# Antibody recognition of a CPCC family cysteine-rich protein

The target, a CPCC family cysteine-rich protein from Pseudomonadota, posed a mixed chemical problem. Its binding site combined a cysteine-rich region of loops and strands with a helical face where oily side chains lay beside charges of both signs. A binder had to cover the nonpolar patches without leaving polar groups unpartnered.

Target sequence: MTLAPCPCCRSPALTDPGGFEICQICGWEDDGQGDADADVVRGGPNGDLSLAEARRRFAKNAALEAQLHASPRWTREGNK

Starting antibody Fv: VH: EVQLVESGGGLIQPGGSLRLSCAASGFFNEFSSMSWVRQAPGKGLEWVSVIFRFDKTHYADSVKGRFTISRDNSKNTLYLQMSSLRAEDTAVYYCARGFLLKMRYWGQGTMVTVSS VL: DIQMTQSPFTLSASVGDRVTITCRASQSIGYFLNWYQQKPGKAPKLLIYAASSLDSGVPSRFSGSESGTDFTLTISSLQPEDFATYYCQQLFSYPVTFGQGTKVEIK

Here is the predicted structure of the unmutated complex.
Amino acid sequence: MTLAPCPCCRSPALTDPGGFEICQICGWEDDGQGDADADVVRGGPNGDLSLAEARRRFAKNAALEAQLHASPRWTREGNK
Amino acid sequence: EVQLVESGGGLIQPGGSLRLSCAASGFFNEFSSMSWVRQAPGKGLEWVSVIFRFDKTHYADSVKGRFTISRDNSKNTLYLQMSSLRAEDTAVYYCARGFLLKMRYWGQGTMVTVSS
Amino acid sequence: DIQMTQSPFTLSASVGDRVTITCRASQSIGYFLNWYQQKPGKAPKLLIYAASSLDSGVPSRFSGSESGTDFTLTISSLQPEDFATYYCQQLFSYPVTFGQGTKVEIK
Repeated sequence: MTLAPCPCCRSPALTDPGGFEICQICGWEDDGQGDADADVVRGGPNGDLSLAEARRRFAKNAALEAQLHASPRWTREGNK
Repeated sequence: EVQLVESGGGLIQPGGSLRLSCAASGFFNEFSSMSWVRQAPGKGLEWVSVIFRFDKTHYADSVKGRFTISRDNSKNTLYLQMSSLRAEDTAVYYCARGFLLKMRYWGQGTMVTVSS
Repeated sequence: DIQMTQSPFTLSASVGDRVTITCRASQSIGYFLNWYQQKPGKAPKLLIYAASSLDSGVPSRFSGSESGTDFTLTISSLQPEDFATYYCQQLFSYPVTFGQGTKVEIK
């Protein structure tokens, strides 16, 4: 199976690019917006969020999430 | 650190309604998903519902039209409104938070018993 | 719906054993496969996401692999704390589905 990258999180996640598929990984609904119109706020299924802004927020959240994951949850939750 | 605490479980008669809550604390990630997963006594895990940002939701066929997932981001709280409850809805209900397929954070569960 | 057929249902093993648990998806699911460990009275814990990636802090004796629609969780040398029930979960399409579980018991 070959999956297309989500425009927002860039993970291989889409079976039908531009087909209003909701990315199972980040929740972006792929309305066909791409690099050429990334700054446009379309007002559709992603509300007032342009692709460019979604990418910036995703990168910020991903960096903060990665800092949380540096602390091993496995040993703290009772596996010693 | 992220912590999830479910509440609102209890004993209810068939046909009744109940609202479950999941209070989340710690880092809020708008790109994360929040899910309900249930487990009947002595049985396996069953996915119930998920919510993404902009209130994009999906439901298991067994609960469609009876359960509604929602959240209040100002309270960092996830909800499951359950109605038309049946005996087969008896389970421990977990909330879980996922990001990048990592369903890493789970609450302790809240028990719902549907019995006449 | 995508069915996840997990085997074996129950597995008896001794400390130090190599344990292999499999899930078969009823159709292609790509890498959208997680493995969980669950102990009685506790919530599931994520072990492996994206078929083969270990969650942070998970011991390296756990590994995941895939071949087509067959997914395998391996414990290279079973430890006393590994006696638990294990679930696979596909996240490729809705409804999300779990395997029925594999209980790993003391021999």

All structures and outcomes here were computed, and none was tested experimentally. Binder residues carry H: or L: for the heavy or light chain and are numbered sequentially along each; target residues have no prefix. Each variant was made from the current lead, initially the starting Fv, and compared with it.

## The heavy-chain loops and the target's helical face

For H:L100A, H:K102R and L:G30S together, predicted binding was far lower. H:Leu100 had rested against Ile25 and Phe58, while H:Lys102 and L:Gly30 only grazed His69 and Met1. The variant had no reliable pose, and these few contacts did not explain so large a loss.

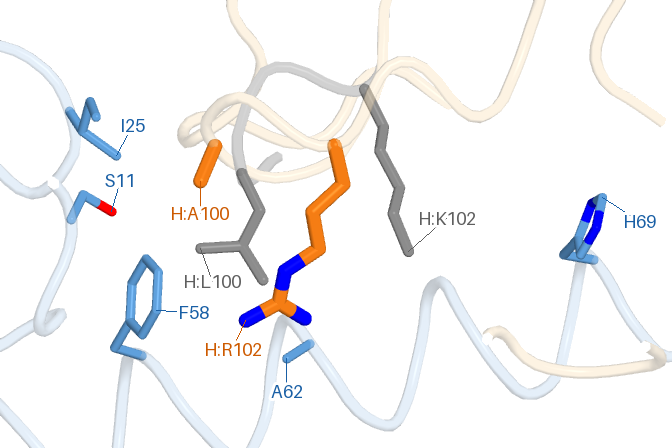
H:L100A and H:K102R near Ile25, Phe58 and His69, with old side chains gray, new ones orange and target residues blue. Dashes in these pictures mark polar contacts in a single prediction; only those that persist from model to model count as bonds in the text.

The combination of H:F27L, H:N29S, H:F99L and L:S93T was predicted to be strongly unfavorable for binding. H:Phe27 had covered Asn61, Leu64, Glu65 and Leu68, H:Phe99 had covered Phe58, Ala62 and Glu65, and H:Asn29 had hydrogen-bonded to Glu65. No dependable complex emerged, perhaps because leucine lacks the broad, flat face that a ring lays on a helix.

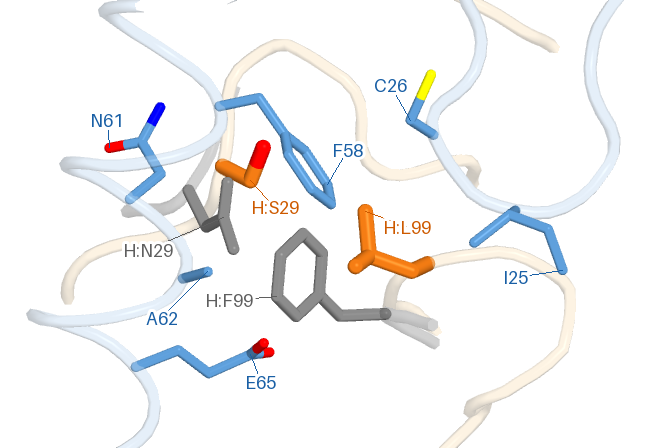
H:F99L and H:N29S beside Phe58, Asn61, Ala62 and Glu65.

With H:F31I, H:F52D, H:Y105F and L:Y31S, the modelled association seemed to deteriorate sharply. H:Phe31 had lain against Arg57, Phe58 and Asn61, H:Phe52 over Gln24 and Gly27, and H:Tyr105 against Arg73. L:Tyr31 had hydrogen-bonded to the Pro12 backbone. Removing rings from several patches at once plausibly left the binder without a settled position.

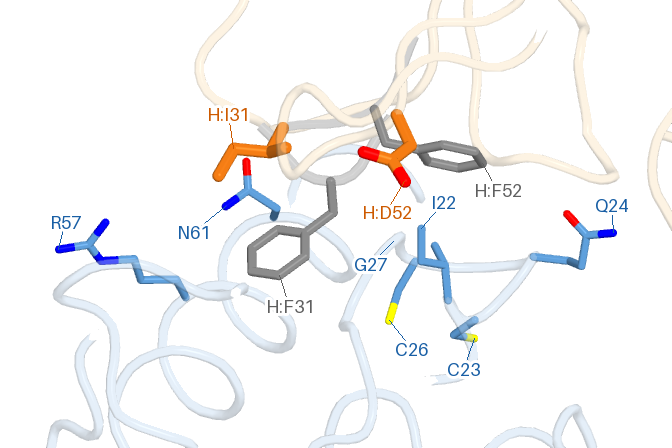
H:F31I and H:F52D, laid onto the lead's pose, near Gln24, Gly27, Arg57 and Asn61.

Predicted binding under H:F27G, H:L101N, L:G30M and L:S93T was severely impaired. Glycine left no side chain to cover Leu64 and Leu68, and asparagine put a polar amide where H:Leu101 had met Ile25. Either could have cost nonpolar contact, though the uncertain pose prevented a firm explanation.

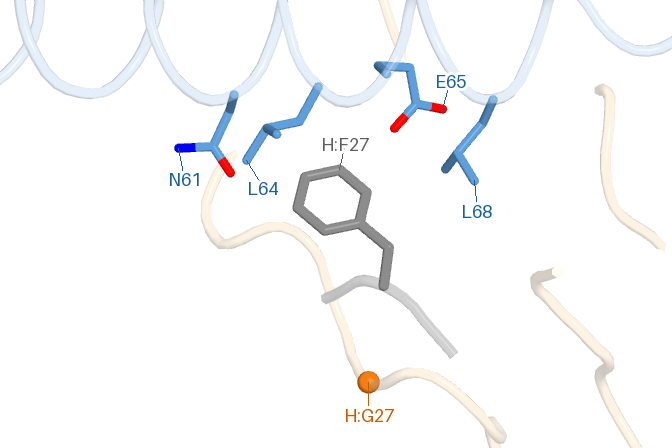
H:F27G, laid onto the lead's pose, opposite Asn61, Leu64, Glu65 and Leu68.

Following H:L100I, L:Y31H and L:Y94F, computed affinity fell far below that of the current lead. The mutations looked conservative, but phenylalanine lacks the hydroxyl with which L:Tyr94 could hydrogen-bond to Gln24, and histidine might not reach the Pro12 backbone. Without a trustworthy pose, their effects could not be separated from that of the branching change beside Ile25.

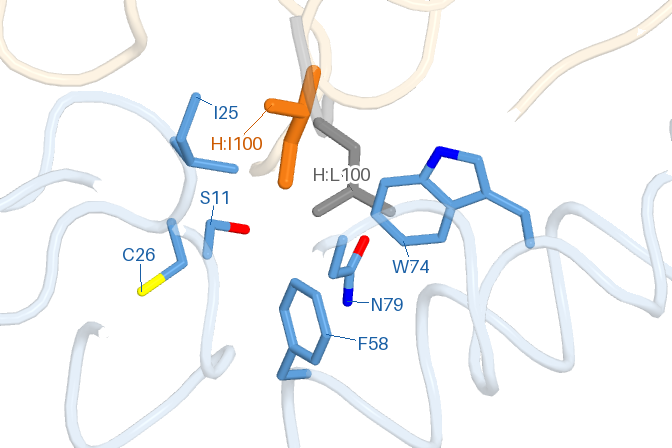
H:L100I near Ile25, Cys26 and Phe58.

## The rim and the cysteine-rich region

According to the model, H:R104K, L:S28P and L:S93G probably left affinity about the same. H:Lys104 kept arginine's contact with His69 but lost the one with Arg73. L:Pro28 settled against Met1, H:Tyr105 gained His69, and L:Gly93 still only brushed Gln24. These peripheral exchanges seemed to balance, and the starting Fv remained the lead.

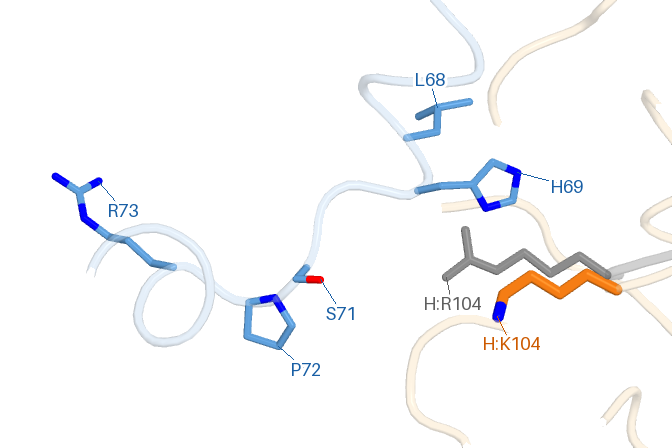
H:R104K beside His69 and Arg73.

For H:N29F, H:E30D, H:F54G and H:R104H, predicted binding was lower. Phenylalanine could not replace H:Asn29's hydrogen bond to Glu65, and the shorter aspartate might have strained H:Glu30's salt bridge with Arg57. Glycine also removed the ring that had met Asn46 and Leu49. The pose was too uncertain to show what histidine contributed.

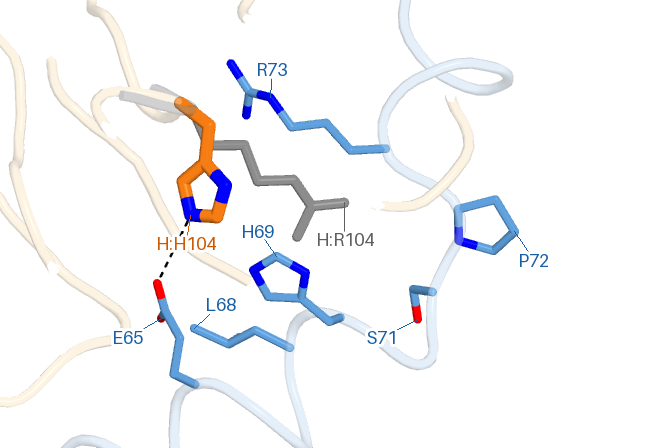
H:R104H near Glu65, His69 and Arg73.

The set H:F27V, H:F52Y, H:F99N and H:L101Y was computed to be highly unfavorable for binding. Valine and asparagine withdrew two rings from the helix, while the tyrosines added bulk beside Gly27 and Ile25. No credible pose formed, suggesting that new aromatic groups elsewhere could not make up for those removed.

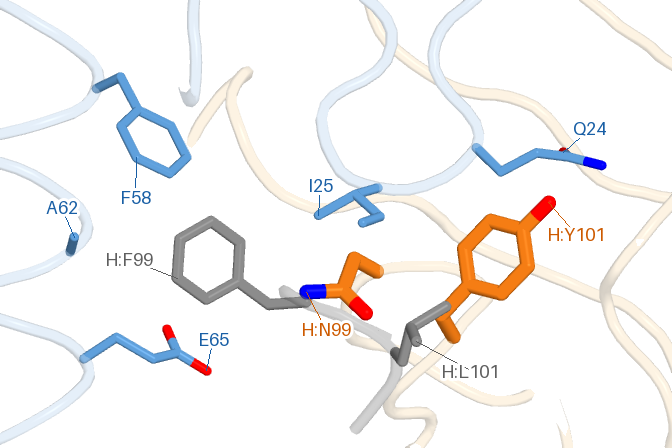
H:F99N and H:L101Y, laid onto the lead's pose, near Ile25, Phe58 and Glu65.

With H:L100G, H:Y105W and L:Y94D, the predicted association appeared to weaken greatly. Glycine could have loosened the loop facing Ile25 and Phe58, tryptophan needed more room near Arg73, and aspartate brought a charge toward Gln24. No reliable pose was available to distinguish these possibilities.

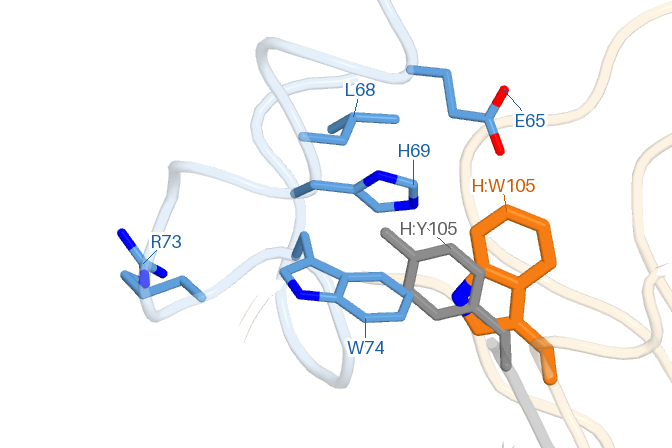
H:Y105W near Leu68, His69, Arg73 and Trp74.

Binding under H:R53T, L:G30S and L:Y94N was predicted to improve. H:Arg53 had merely skimmed Cys26, Trp28 and Leu49, whereas H:Thr53 hydrogen-bonded to the Cys26 backbone, and the neighboring H:Phe54 gained contact with Trp28. A short polar side chain seemingly suited this spot better than a long cation.

L:Asn94 kept a hydrogen bond to Gln24, although L:Phe92 lost its backbone bond there, and L:Ser30 lightly touched Leu3. No mutation could be credited alone. All three were carried forward as the new lead.

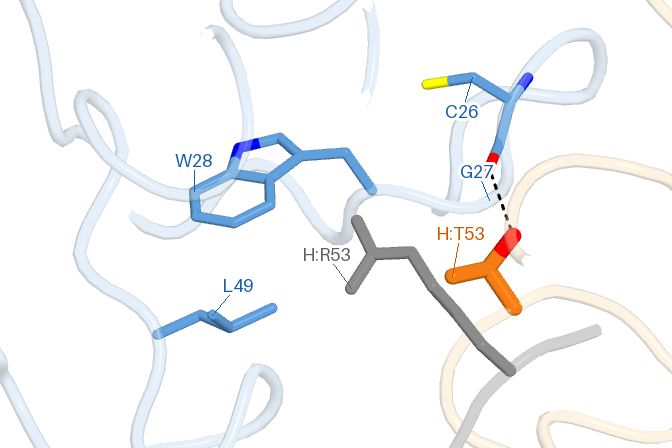
H:R53T beside Cys26, Gly27, Trp28 and Leu49.

## The aromatic contacts around Gln24 and Phe58

After H:N29D, H:E30D and H:F54E, predicted affinity dropped steeply relative to the current lead. H:Asp29 placed an acid where asparagine had bonded to Glu65, and H:Glu54 placed another where a ring had covered Gly27, Trp28 and Leu49. Repulsion and the cost of burying charge could explain why no stable pose was found.

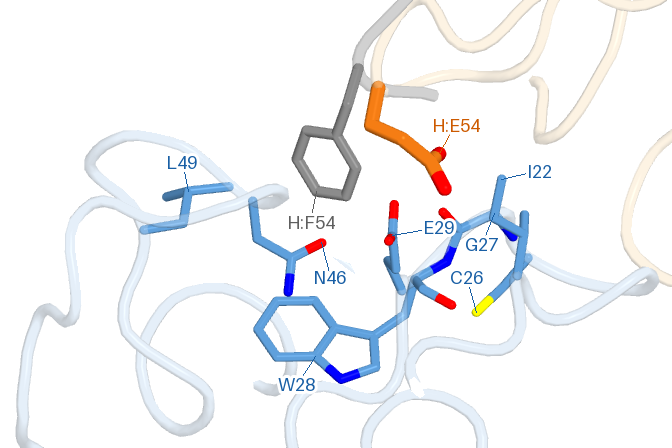
H:F54E, laid onto the lead's pose, near Gly27, Trp28 and Leu49.

In the model, H:F52E, L:S56F and L:F92L probably lowered affinity by a wide margin. H:Glu52 gave up the ring's cover of Gly27 and scarcely reached Gln24. L:Leu92 made a backbone hydrogen bond to Gln24 but lost phenylalanine's contacts with Met1, Leu3 and Thr15. L:Phe56 found Thr75 and Asn79, apparently too little compensation.

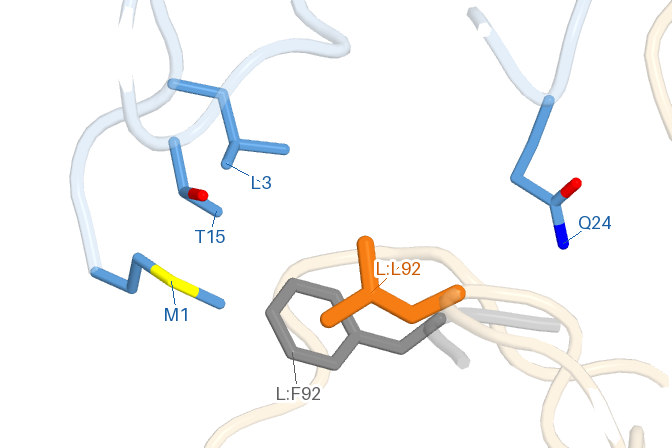
L:F92L among Met1, Leu3, Thr15 and Gln24.

For H:F31L, H:F99I, L:Y31I and L:F92M, expected binding was much lower. Each mutation exchanged a ring for a nonaromatic hydrophobic group, including both rings against Phe58 and those against Pro12 and Met1. The lack of a convincing pose suggested that shape mattered as well as oiliness.

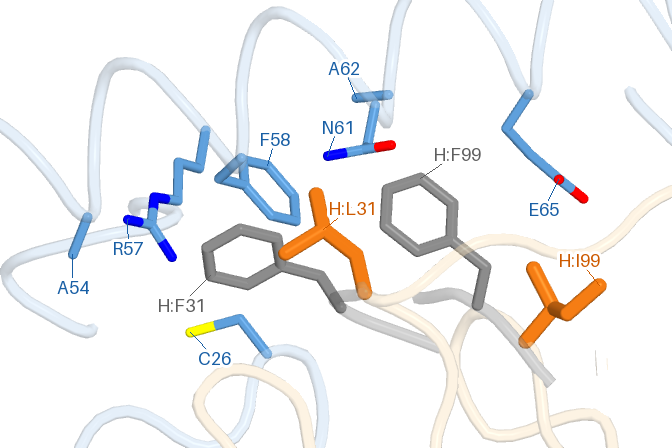
H:F31L and H:F99I around Arg57, Phe58, Asn61 and Glu65.

Together, H:F31M, L:S56A and L:S93P were unfavorable for predicted binding. H:Met31 retained Arg57, Phe58 and Asn61 but lost Ala54, while L:Ala56 remained marginal. L:Pro93 made no lasting contact, and nearby L:Leu91 lost its backbone hydrogen bond to Gln24, possibly because proline constrained the loop. H:Tyr105 also lost a hydrogen bond to His69.

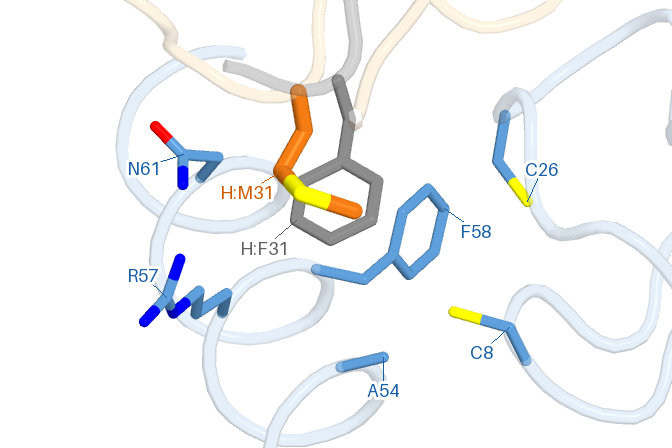
H:F31M beside Ala54, Arg57, Phe58 and Asn61.

With H:F27S, H:F52L and H:L100V, the computed association seemed to deteriorate badly. H:Ser27 no longer held Leu64 and Leu68, H:Leu52 let go of Gln24 and Gly27, and H:Val100 kept only Ile25. The binder shifted, and H:Asn29 lost its bond to Glu65. The two rings had probably helped fix its orientation.

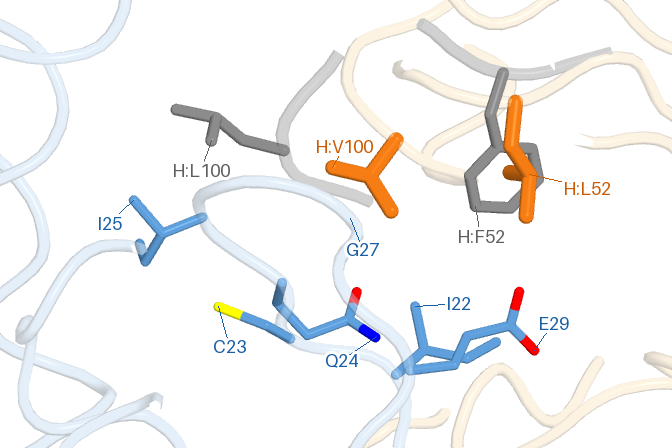
H:L100V and H:F52L near Gln24, Ile25 and Gly27, with the lead laid onto the new pose.

## CDR-H3 and the surface from Phe58 to Trp74

Modelled binding under H:L100A, H:K102R, H:R104D and L:S56G was improved. H:Asp104 kept a hydrogen bond to His69 and formed a salt bridge with Arg73, which arginine could not do. H:Arg102 gained contact with His69, and L:Gly56 made a backbone-to-backbone hydrogen bond with Trp74, perhaps helped by glycine's flexibility.

These gains apparently outweighed the like charges pairing H:Asp104 with Glu65 and H:Arg102 with Arg73, and H:Ala100's retreat from Phe58 and Ile25. H:L100A and H:K102R had earlier appeared in a much poorer variant, so their effect probably depended on the accompanying residues. All four mutations passed into the new lead.

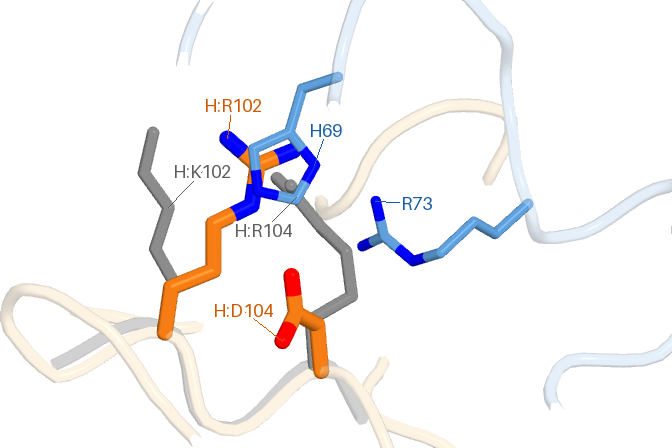
H:R104D and H:K102R beside His69 and Arg73.

Following H:F27Y, H:K56W, H:F99N and L:S93Y, predicted affinity decreased drastically from the current lead. H:Lys56 had lain along Ile22 and Glu29 and hydrogen-bonded to Asn46 and the Pro45 backbone, an arrangement rigid tryptophan was unlikely to copy. The H:Phe99 ring was also gone, and no well-defined pose remained to apportion the loss.

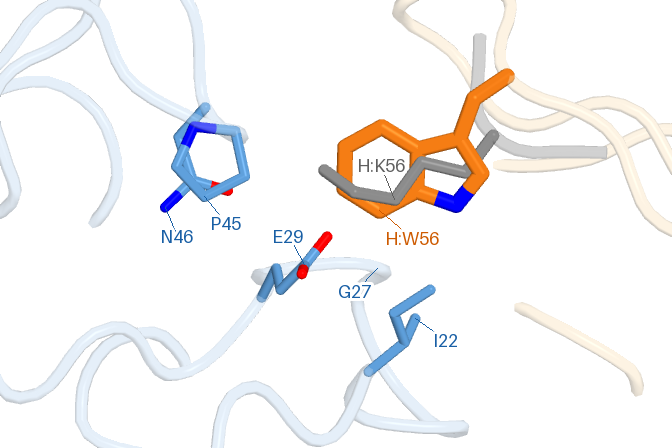
H:K56W, laid onto the lead's pose, near Ile22, Glu29, Pro45 and Asn46.

By the model's estimate, H:F99G, L:S28A and L:S30G probably reduced affinity greatly. H:Gly99 abandoned Phe58, Ala62 and Glu65, while the light-chain mutations loosened contacts with Met1 and Leu3. H:Phe27 and H:Asn29 also lost their hold on Glu65, suggesting that H:Phe99 had supported its neighbors on the helix.

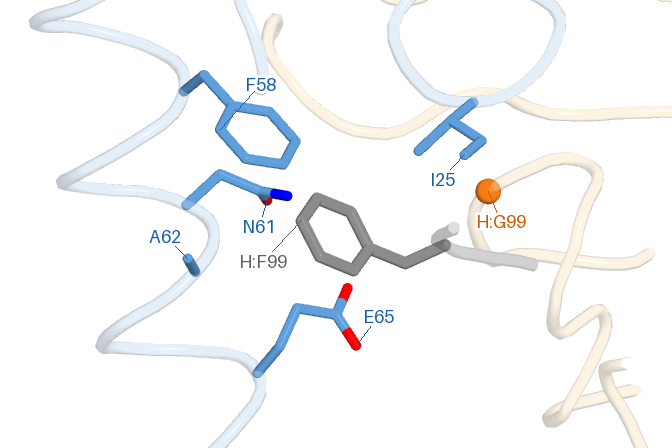
H:F99G opposite Phe58, Ala62 and Glu65.

## What the target asked of a binder

The best design carried H:R53T, H:L100A, H:K102R, H:R104D, L:G30S, L:S56G and L:Y94N. It had a confidently modelled interface and was predicted to bind far better than the starting Fv.

Its sequence: VH: EVQLVESGGGLIQPGGSLRLSCAASGFFNEFSSMSWVRQAPGKGLEWVSVIFTFDKTHYADSVKGRFTISRDNSKNTLYLQMSSLRAEDTAVYYCARGFALRMDYWGQGTMVTVSS VL: DIQMTQSPFTLSASVGDRVTITCRASQSISYFLNWYQQKPGKAPKLLIYAASSLDGGVPSRFSGSESGTDFTLTISSLQPEDFATYYCQQLFSNPVTFGQGTKVEIK

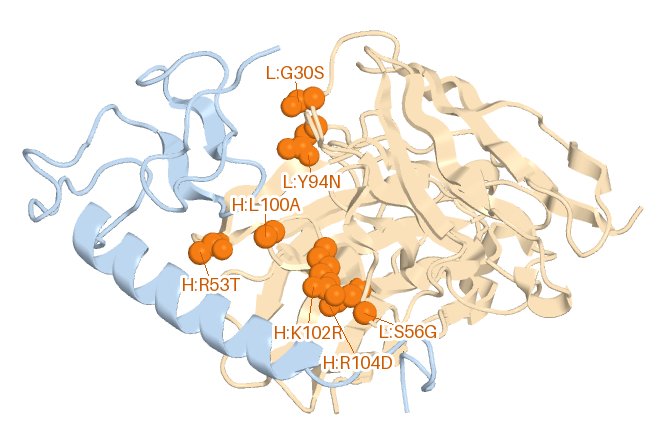
The final complex, with the target pale blue, the binder pale orange and side chains that differ from the start as orange spheres.

The predictions favored an aromatic scaffold: H:Phe27, H:Phe31 and H:Phe99 on the helix, H:Phe52 and H:Phe54 over Gln24, Gly27 and Trp28, and L:Tyr31 and L:Phe92 on the N-terminal loops. Every variant replacing one of these fared worse, although none tested a mutation alone. H:Leu101 and L:Phe32 covered Ile25, and the light-chain framework cradled Trp74.

Around this scaffold, they favored matched polar partners: H:Glu30 for Arg57, H:Asn29 and H:Arg97 for Glu65, H:Asp104 and L:Asp55 for Arg73, and L:Asn94 for Gln24. Target backbone was well served by H:Thr53 at Cys26, H:Lys56 at Pro45 and L:Gly56 at Trp74. The predictions argued against trading the rings for smaller or aliphatic groups, and against placing acids over the Gly27 and Trp28 patch.